The target was an OsmC family protein from Eubacteriales.

Target sequence: MIISKSKEEKYCTEVSNENTFIISDVTKEKGGSGEYFRPHDLLCAGLASCLNITTRMVLERKKITYENVIVKVDLDRSDEEKTKFIYDIDIIGDISKETKELIINIAKNCPVKNTLSKEIEFAQASR

Starting binder sequence: NAAVESAATKLAAFLMDKDDMGAVYKEFPKVTAGLTDEEKQEAYRITMIEYRDMKEFMRKVNKQ

Here is the predicted structure of the unmutated complex.
Amino acid sequence: MIISKSKEEKYCTEVSNENTFIISDVTKEKGGSGEYFRPHDLLCAGLASCLNITTRMVLERKKITYENVIVKVDLDRSDEEKTKFIYDIDIIGDISKETKELIINIAKNCPVKNTLSKEIEFAQASR
Amino acid sequence: NAAVESAATKLAAFLMDKDDMGAVYKEFPKVTAGLTDEEKQEAYRITMIEYRDMKEFMRKVNKQ
């Protein structure tokens, strides 16, 4: 379960699970500190983390040595009718272009992306 | 055979991207151009083995 709690600073928010926490806030223009992840950054962080881990799982299953995996995720909300996640998976290592393309085409269907690709429903918990 | 393996890697990458055998049918002649009939058959065989293995692996990865 994820729990968020207000902190003393305006809009500063502690977001935690059973093991750890992060700080979330808004931009200075919106009255926050501007020094922490914004809520939409956390959506991108979830996808970027999942793509990175899944890419490494695929590389390791295929027994391919790699130096690093770098994933970039951005969120385009300019269209009122849809939200677009823009992602880039970069595999760093002595690996052919064709093999990198294969790994990326496998890994791009990671668990978080599949979750985000389903019909999204919001249910308010009973008190 | 390196040429066969390279063709199979490209086909498997394409098939994982499209997840559609109809699209693979159109791409197969391009990727296997210059291969013998025997090499084309082997490239297709390797592609389908890789595709099935990776689909099952990713099915397990996506089980939450």
């Amino acid at each position: 379960m994820i729990i968020s709690k207000s902190k003393e600073e305006k809009y500063c928010t502690e977001v935690s699970n059973e093991n750890t926490f992060i700080i979330s806030d808004v931009t200075k223009e919106k009255g926050g500190s501007g020094e922490y992840f914004r809520p939409h950054d956390l959506l991108c962080a979830g996808l970027a983390s999942c793509l990175n881990i899944t890419t490494r799982m695929v590389l390791e299953r295929k027994k391919i040595t790699y130096e690093n995996v770098i994933v970039k995720v951005d969120l385009d909300r300019s269209d009122e009718e849809k939200t677009k996640f823009i992602y880039d998976i970069d595999i760093i290592g002595d690996i052919s272009k064709e093999t990198k393309e294969l790994i990326i085409n496998i890994a791009k269907n990671c668990p978080v992306k599949n979750t985000l690709s389903k019909e999204i429903e919001f249910a308010q918990a009973s008190r | 055979n390196a040429a066969v393996e390279s063709a199979a890697t490209k086909l498997a990458a394409f098939l994982m991207d499209k997840d559609d055998m109809g699209a693979v049918y159109k791409e197969f002649p391009k990727v296997t151009a210059g291969l013998t009939d025997e090499e084309k058959q082997e490239a297709y065989r390797i592609t389908m083995i890789e595709y099935r293995d990776m689909k099952e692996f990713m099915r397990k990865v996506n089980k939450q």

The structures and binding effects described here, however plausible, were computed and not measured.

## Mutant 1: Q64M

Q64M replaced the binder's last residue, Gln64, which sat in a loop and had no lasting contact with the target. The predicted effect on affinity was beneficial, and this mutant became the working design. Met64 only grazed the target's Met57. A little extra nonpolar contact at the edge of the site may have helped, although so light a touch was thin evidence for a cause.

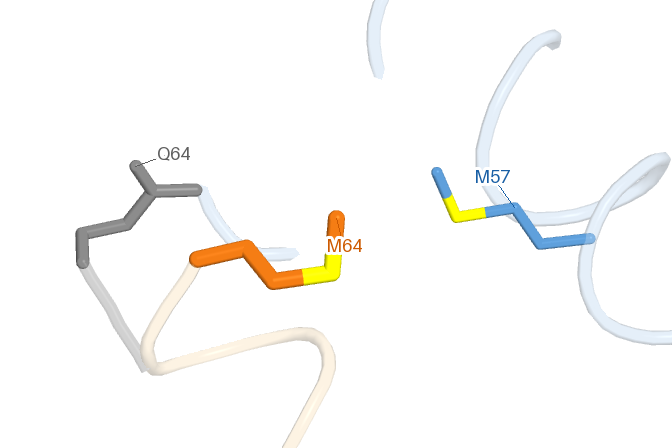
Q64M beside target Met57, with the old binder laid onto the new pose, the old side chain in gray, the new one in orange and the target in blue. These views use one predicted model apiece and draw its polar contacts as dashes; the text goes by what most predictions agree on, which may be fewer bonds.

## Mutant 2: V24F

V24F put an aromatic ring in binder helix 2, where Val24 had made no steady contact with the target. The variant was predicted to bind more avidly than the working design, and the change was kept. Phe24 did not engage the target either, and the binder's Glu50 lost a contact with target Leu102. The contacts did not explain the gain, which may have come from packing within the binder.

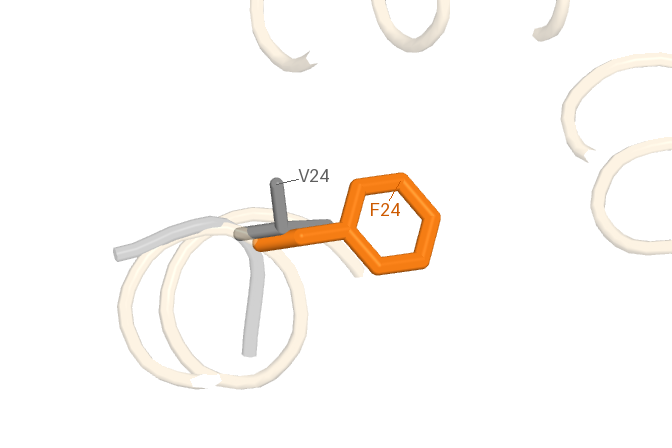
V24F, with no target residue near enough to be drawn.

## Mutant 3: K10R and M16F

Both changes lay in binder helix 1. Lys10 had rested against target Glu98, and Met16 against target Asn105 and Ile106. In the prediction, the pair came out ahead of the working design, and both were carried forward.

Arg10 stayed against Glu98, while Phe16 kept the old contacts and also reached target Leu102. Elsewhere, binder Met54 picked up target Val58, and binder Asp17 stopped leaning on Asn105. A broad ring plausibly covered the nonpolar Leu102 and Ile106 better than methionine had, and arginine suited an acidic neighbor, but neither change could be credited alone.

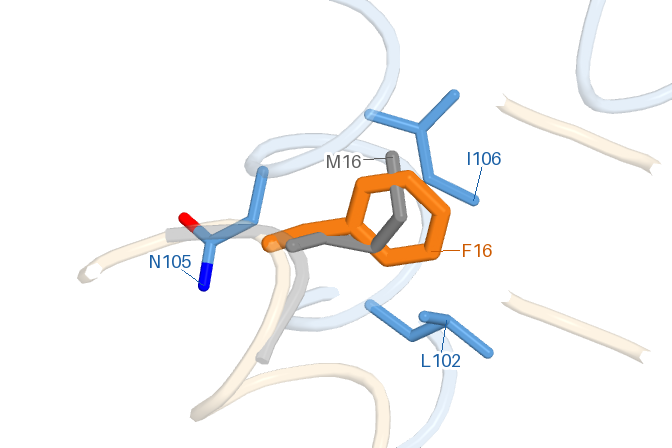
M16F with target Leu102, Asn105 and Ile106.

## Mutant 4: F57Y

F57Y added a hydroxyl to Phe57 in binder helix 3, whose ring had lain against target Met57, Val58 and Arg61. The variant was expected to show binding on par with the working design, and Phe57 stayed. Tyr57 held on to Arg61 alone. Since losing the other contacts had no evident cost, an aromatic ring against the arginine may have been what mattered most here.

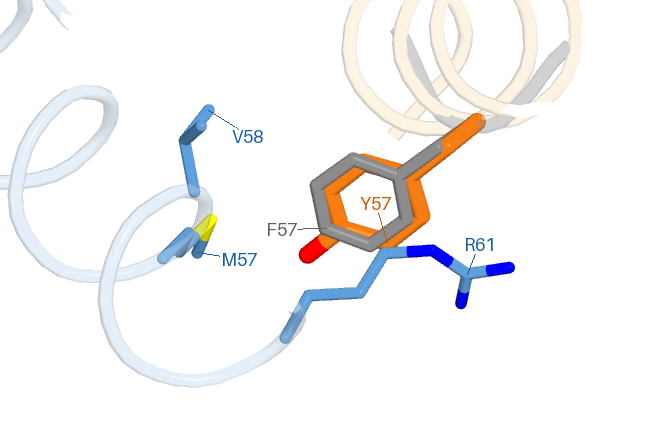
F57Y with target Met57, Val58 and Arg61.

## Mutant 5: F57L

F57L exchanged the same ring, with its contacts to target Met57, Val58 and Arg61, for a smaller aliphatic side chain. The computed verdict for binding was impairment, so the change was dropped.

Leu57 still touched Val58 and Arg61 but not Met57. Binder Met54 traded target Val58 for Lys62, and binder Asn62 lost its hydrogen bond to the backbone of target Asn109. Tyrosine had also given up Met57 without a penalty, so the missing ring was the likelier cause. A flat aromatic face can lie along an arginine side chain in a way that leucine cannot.

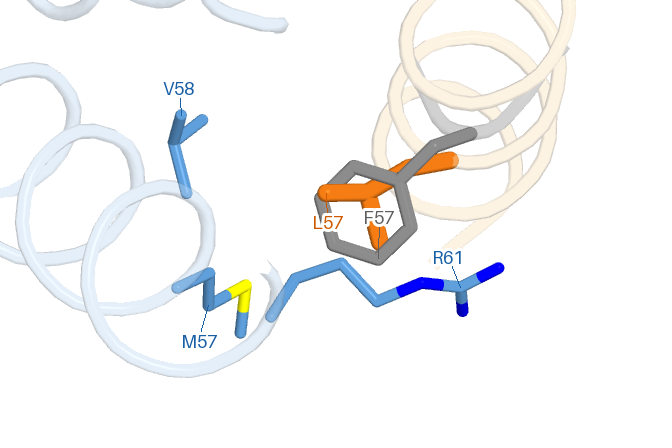
F57L with target Met57, Val58 and Arg61.

## Mutant 6: A13S, E50D, K60E and M64Q

In binder helix 1, Ala13 had touched target Glu101 and Leu102 and made a backbone hydrogen bond to Asn105. In helix 3, Glu50 had formed a salt bridge with target Lys62, while Lys60 had no steady partner on the target. Met64 had brushed target Met57. The modelled effect of A13S, E50D, K60E and M64Q on affinity was beneficial, and all four entered the working design.

Ser13 let go of Glu101, kept Leu102 and the backbone bond, and added a hydrogen bond to Asn105. Asp50 preserved the salt bridge, and neither Glu60 nor Gln64 engaged the target. Binder Asp17 settled back against Asn105, and binder Met54 gained target Lys62. The serine's new bond was an attractive explanation, but it was not isolated from the other changes. The return to Gln64 suggested that methionine there was dispensable.

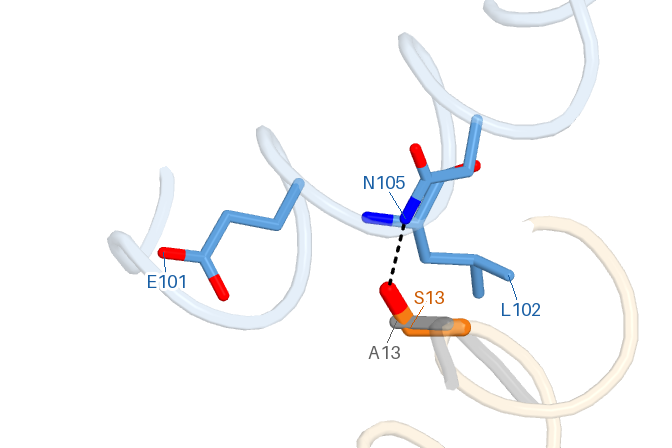
A13S with target Glu101, Leu102 and Asn105.

## Mutant 7: D50P and M58N

These changes fell in binder helix 3, where Asp50 had paired with target Lys62 and Met58 had nestled against target Thr54 and Ile106. The variant was predicted to bind far less avidly than the working design and was discarded.

The model could not place the binder with confidence, so no new contacts could be read. Proline removed a charge and tends to disrupt helices, while asparagine put a short polar group where a long nonpolar one had been. Either or both could have been responsible.

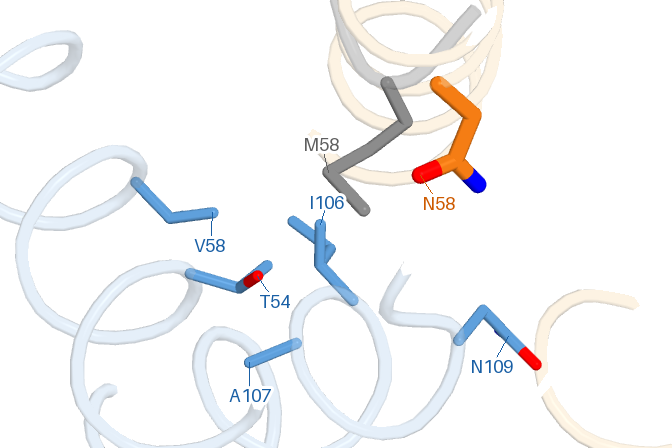
M58N with target Thr54, Val58, Ile106, Ala107 and Asn109.

## Mutant 8: S13T, F16W, D50V and N62W

This mutant altered binder helices 1 and 3. Ser13 had touched target Leu102 and hydrogen-bonded to Asn105, Phe16 had covered Leu102, Asn105 and Ile106, and Asp50 had paired with Lys62. Binder Asn62 had rested on target Pro111, with hydrogen bonds to Asn114 and the backbone of Asn109. The prediction put the mutant far behind the working design, and none of its changes was kept.

Thr13 touched Leu102 and Asn105 but retained only the backbone bond. Trp16 gained a bond to the Asn105 backbone and lost Leu102, and Val50 merely skimmed Lys62. Trp62 kept Asn109 and Pro111 but not Asn114, and binder Asp17 no longer leaned on Asn105. Lost polar pairings and added bulk probably both contributed, in unknown shares.

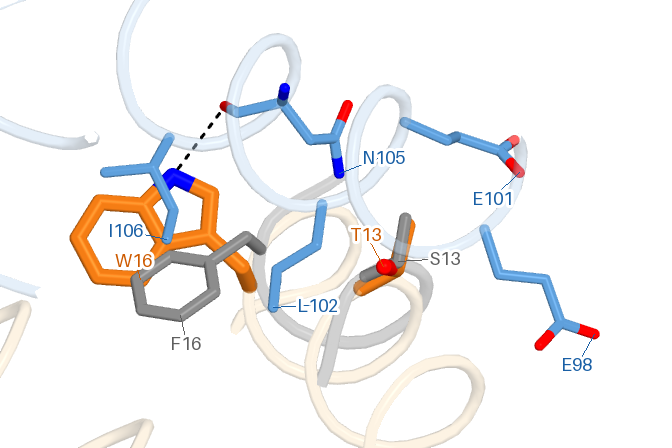
S13T and F16W with target Glu98, Glu101, Leu102, Asn105 and Ile106.

## Mutant 9: R10Y

R10Y replaced Arg10 in binder helix 1, which in the working design both lay against target Glu98 and formed a salt bridge with it. The variant was expected to show much weaker binding, and Arg10 was retained. Tyr10 found no steady contact, and binder Ser6 also lost its hydrogen bond to Glu98. A long, positively charged side chain seemed to secure this end of the helix, a role that a neutral ring could not fill.

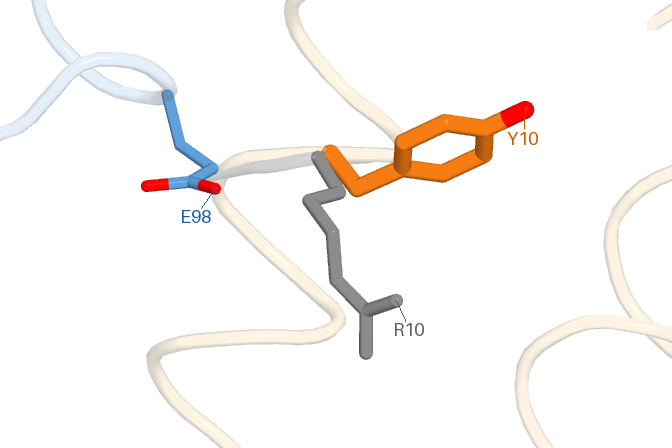
R10Y with target Glu98.

## Mutant 10: K26A

K26A shortened Lys26 in binder helix 2, a residue with no regular contact with the target. The computed verdict for binding was no change, and the working design kept its lysine. Ala26 made no steady contact either, which fitted a position that contributed little to the interface.

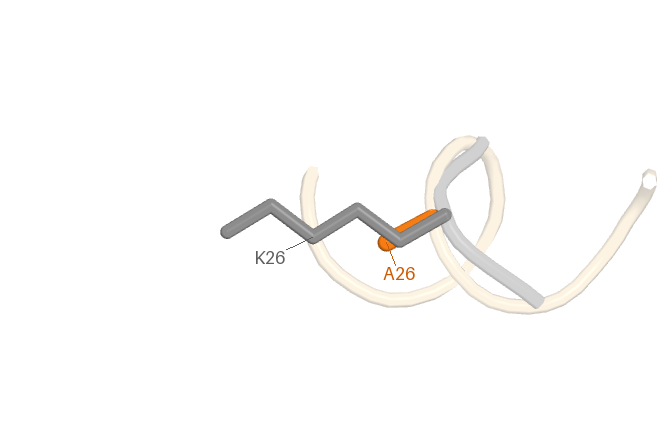
K26A, with no target residue within drawing range.

## Mutant 11: S13Q, F16L, D17E and F57M

In binder helix 1, Ser13 had engaged target Leu102 and Asn105, and Phe16 had met those residues and Ile106. Asp17 had touched Asn105 and formed a salt bridge with target Lys108. In helix 3, Phe57 had lain against target Met57, Val58 and Arg61. The predicted effect of the four changes on affinity was severely detrimental, and they were set aside.

No reliable binding pose emerged. The mutant had removed aromatic rings from both contacting helices and lengthened the side chains beside Asn105. Crowding and lost nonpolar contact were both plausible, but no single change could be blamed.

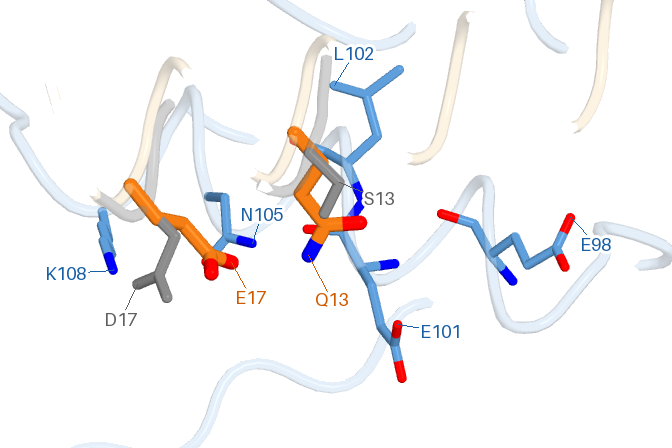
S13Q and D17E with target Glu98, Glu101, Leu102, Asn105 and Lys108, the variant laid onto the earlier design's pose.

## Mutant 12: M54E

M54E put an acid in binder helix 3, where Met54 had touched target Val58, Arg61, Lys62 and Ile106. The variant was predicted to bind less avidly than the working design and was not adopted.

Glu54 formed salt bridges with Arg61 and Lys62 and still touched Ile106, but lost Val58. Binder Asp53 lost its own bridge to Arg61, and binder Val61 came away from target Met57. The new charge apparently competed with an existing pairing, and it probably paid a price for shedding water beside nonpolar residues.

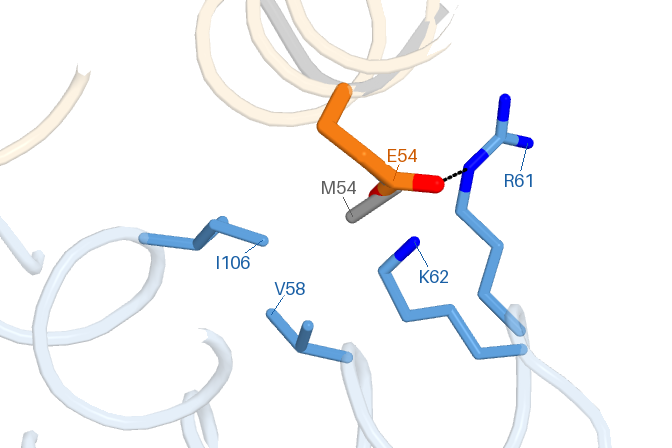
M54E with target Val58, Arg61, Lys62 and Ile106.

## Mutant 13: M54W

M54W placed a large, rigid ring at the same spot, where the binder's methionine had reached target Val58, Arg61, Lys62 and Ile106. In the model it came out far behind the working design, so Met54 stayed. Trp54 touched all the same residues, and the contacts alone did not account for the drop. Taken with M54E, the result suggested a space suited to a side chain that was slim and flexible as well as nonpolar.

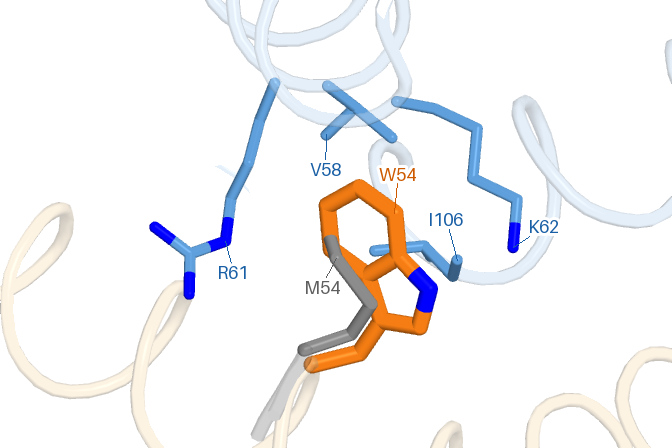
M54W with target Val58, Arg61, Lys62 and Ile106.

## Mutant 14: M58S

M58S shortened Met58 in binder helix 3, which had reached target Thr54 and Ile106. Binding was expected to be much weaker than for the working design, and the change was rejected.

Ser58 had no steady contact with the target. Binder Val61 lost target Met57, binder Asn62 lost its bond to the Asn109 backbone, and even the distant salt bridge from binder Arg10 to target Glu98 disappeared. Met58 therefore seemed to be an anchor that helped seat the whole binder. This also made M58N a credible contributor to the result of mutant 7.

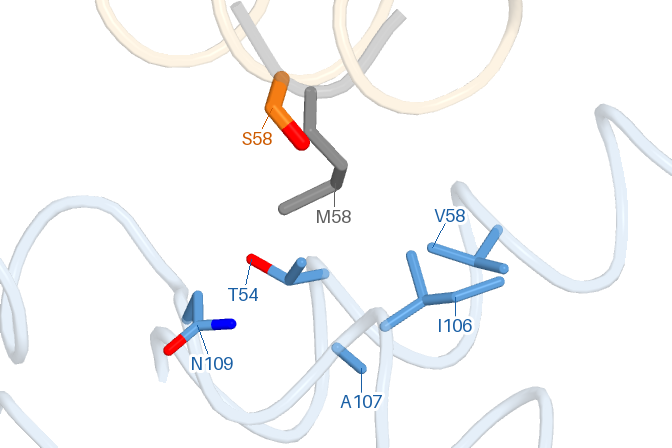
M58S with target Thr54, Val58, Ile106, Ala107 and Asn109.

## Mutant 15: S13V

S13V changed Ser13 in binder helix 1, which had touched target Leu102 and bonded to Asn105 through both backbone and side chain. The predicted verdict for binding was major impairment, and the serine remained.

Val13 touched target Glu101 and Leu102 and kept only the backbone bond. Further along the helix, binder Ser6 and Arg10 lost their hydrogen bond and close packing, respectively, with target Glu98, and binder Thr9 lost Leu102. Alanine had served here without a hydroxyl, so the branched side chain probably also pushed the helix out of place. The threonine and glutamine mutants were consistent with a tight space, although both carried other changes.

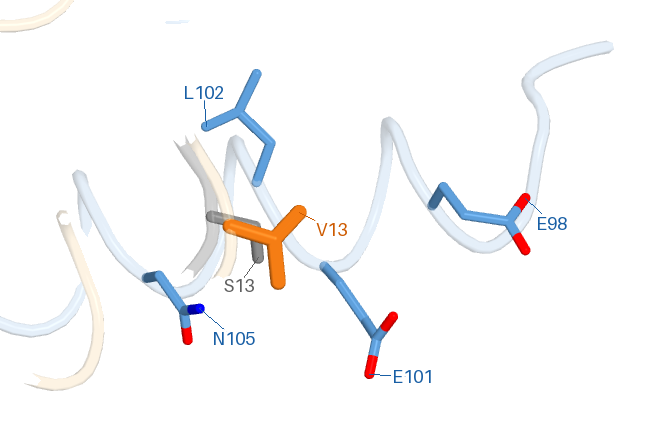
S13V with target Glu98, Glu101, Leu102 and Asn105.

## Mutant 16: A12L and F16M

Both changes were in binder helix 1, where Ala12 had only just reached target Leu102 and Phe16 had spanned Leu102, Asn105 and Ile106. The computed effect on affinity was detrimental, and neither was kept.

Leu12 made fuller contact with Leu102, but Met16 touched only Ile106. Binder Asp50 lost its salt bridge to target Lys62, and binder Met54 lost target Val58. The leucine apparently did not make up for the missing ring, in keeping with mutant 3, though it may instead have caused crowding of its own.

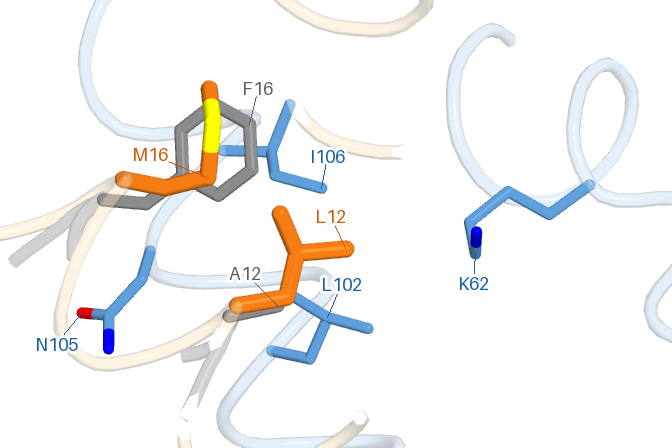
F16M and A12L with target Lys62, Leu102, Asn105 and Ile106.

## The final design

The best design overall was mutant 6, which differed from the start by K10R, A13S, M16F, V24F, E50D and K60E. It was predicted to bind far better than the starting binder, with a confidently modelled interface.

Final binder sequence: NAAVESAATRLASFLFDKDDMGAFYKEFPKVTAGLTDEEKQEAYRITMIDYRDMKEFMREVNKQ

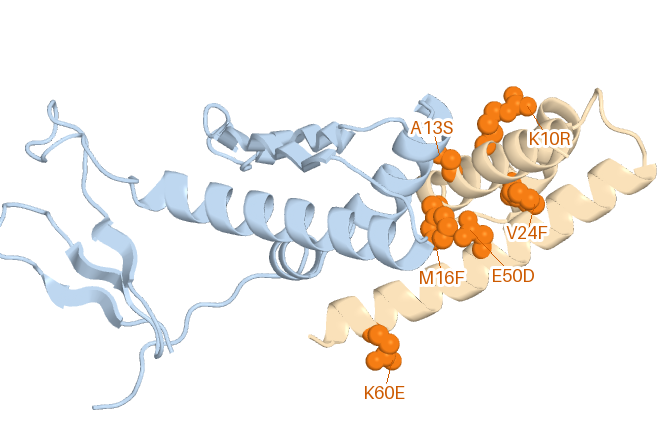
The final complex, with the target in pale blue, the binder in pale orange and the side chains that differ from the start as orange spheres.

## What the target wanted from a binder

The predictions favored nonpolar side chains from binder helices 1 and 3 converging on target Ile106. Long, flexible methionines suited positions 54 and 58, the first also meeting target Val58 and the second Thr54. Position 57 needed an aromatic ring, phenylalanine or tyrosine, against target Arg61. Phenylalanine appeared to suit position 16, although it was never changed alone. Position 13 called for a small residue, with serine able to hydrogen-bond to target Asn105.

Around this core, the favored design matched the target's charges. The best-supported pairing was binder Arg10 with target Glu98, alongside a hydrogen bond from Ser6. Binder Asp17, Asp50 and Asp53 met target Lys108, Lys62 and Arg61, respectively, and binder Asn62 bonded to target Asn109 and Asn114, though none of these was tested singly.

The predictions argued against branching or bulk at binder position 13, losing the positive charge at 10, and losing the ring at 57. They also disfavored an acid or a bulky ring at 54 and a short polar residue at 58, even where the replacement kept the old contacts or added salt bridges, as happened at 54.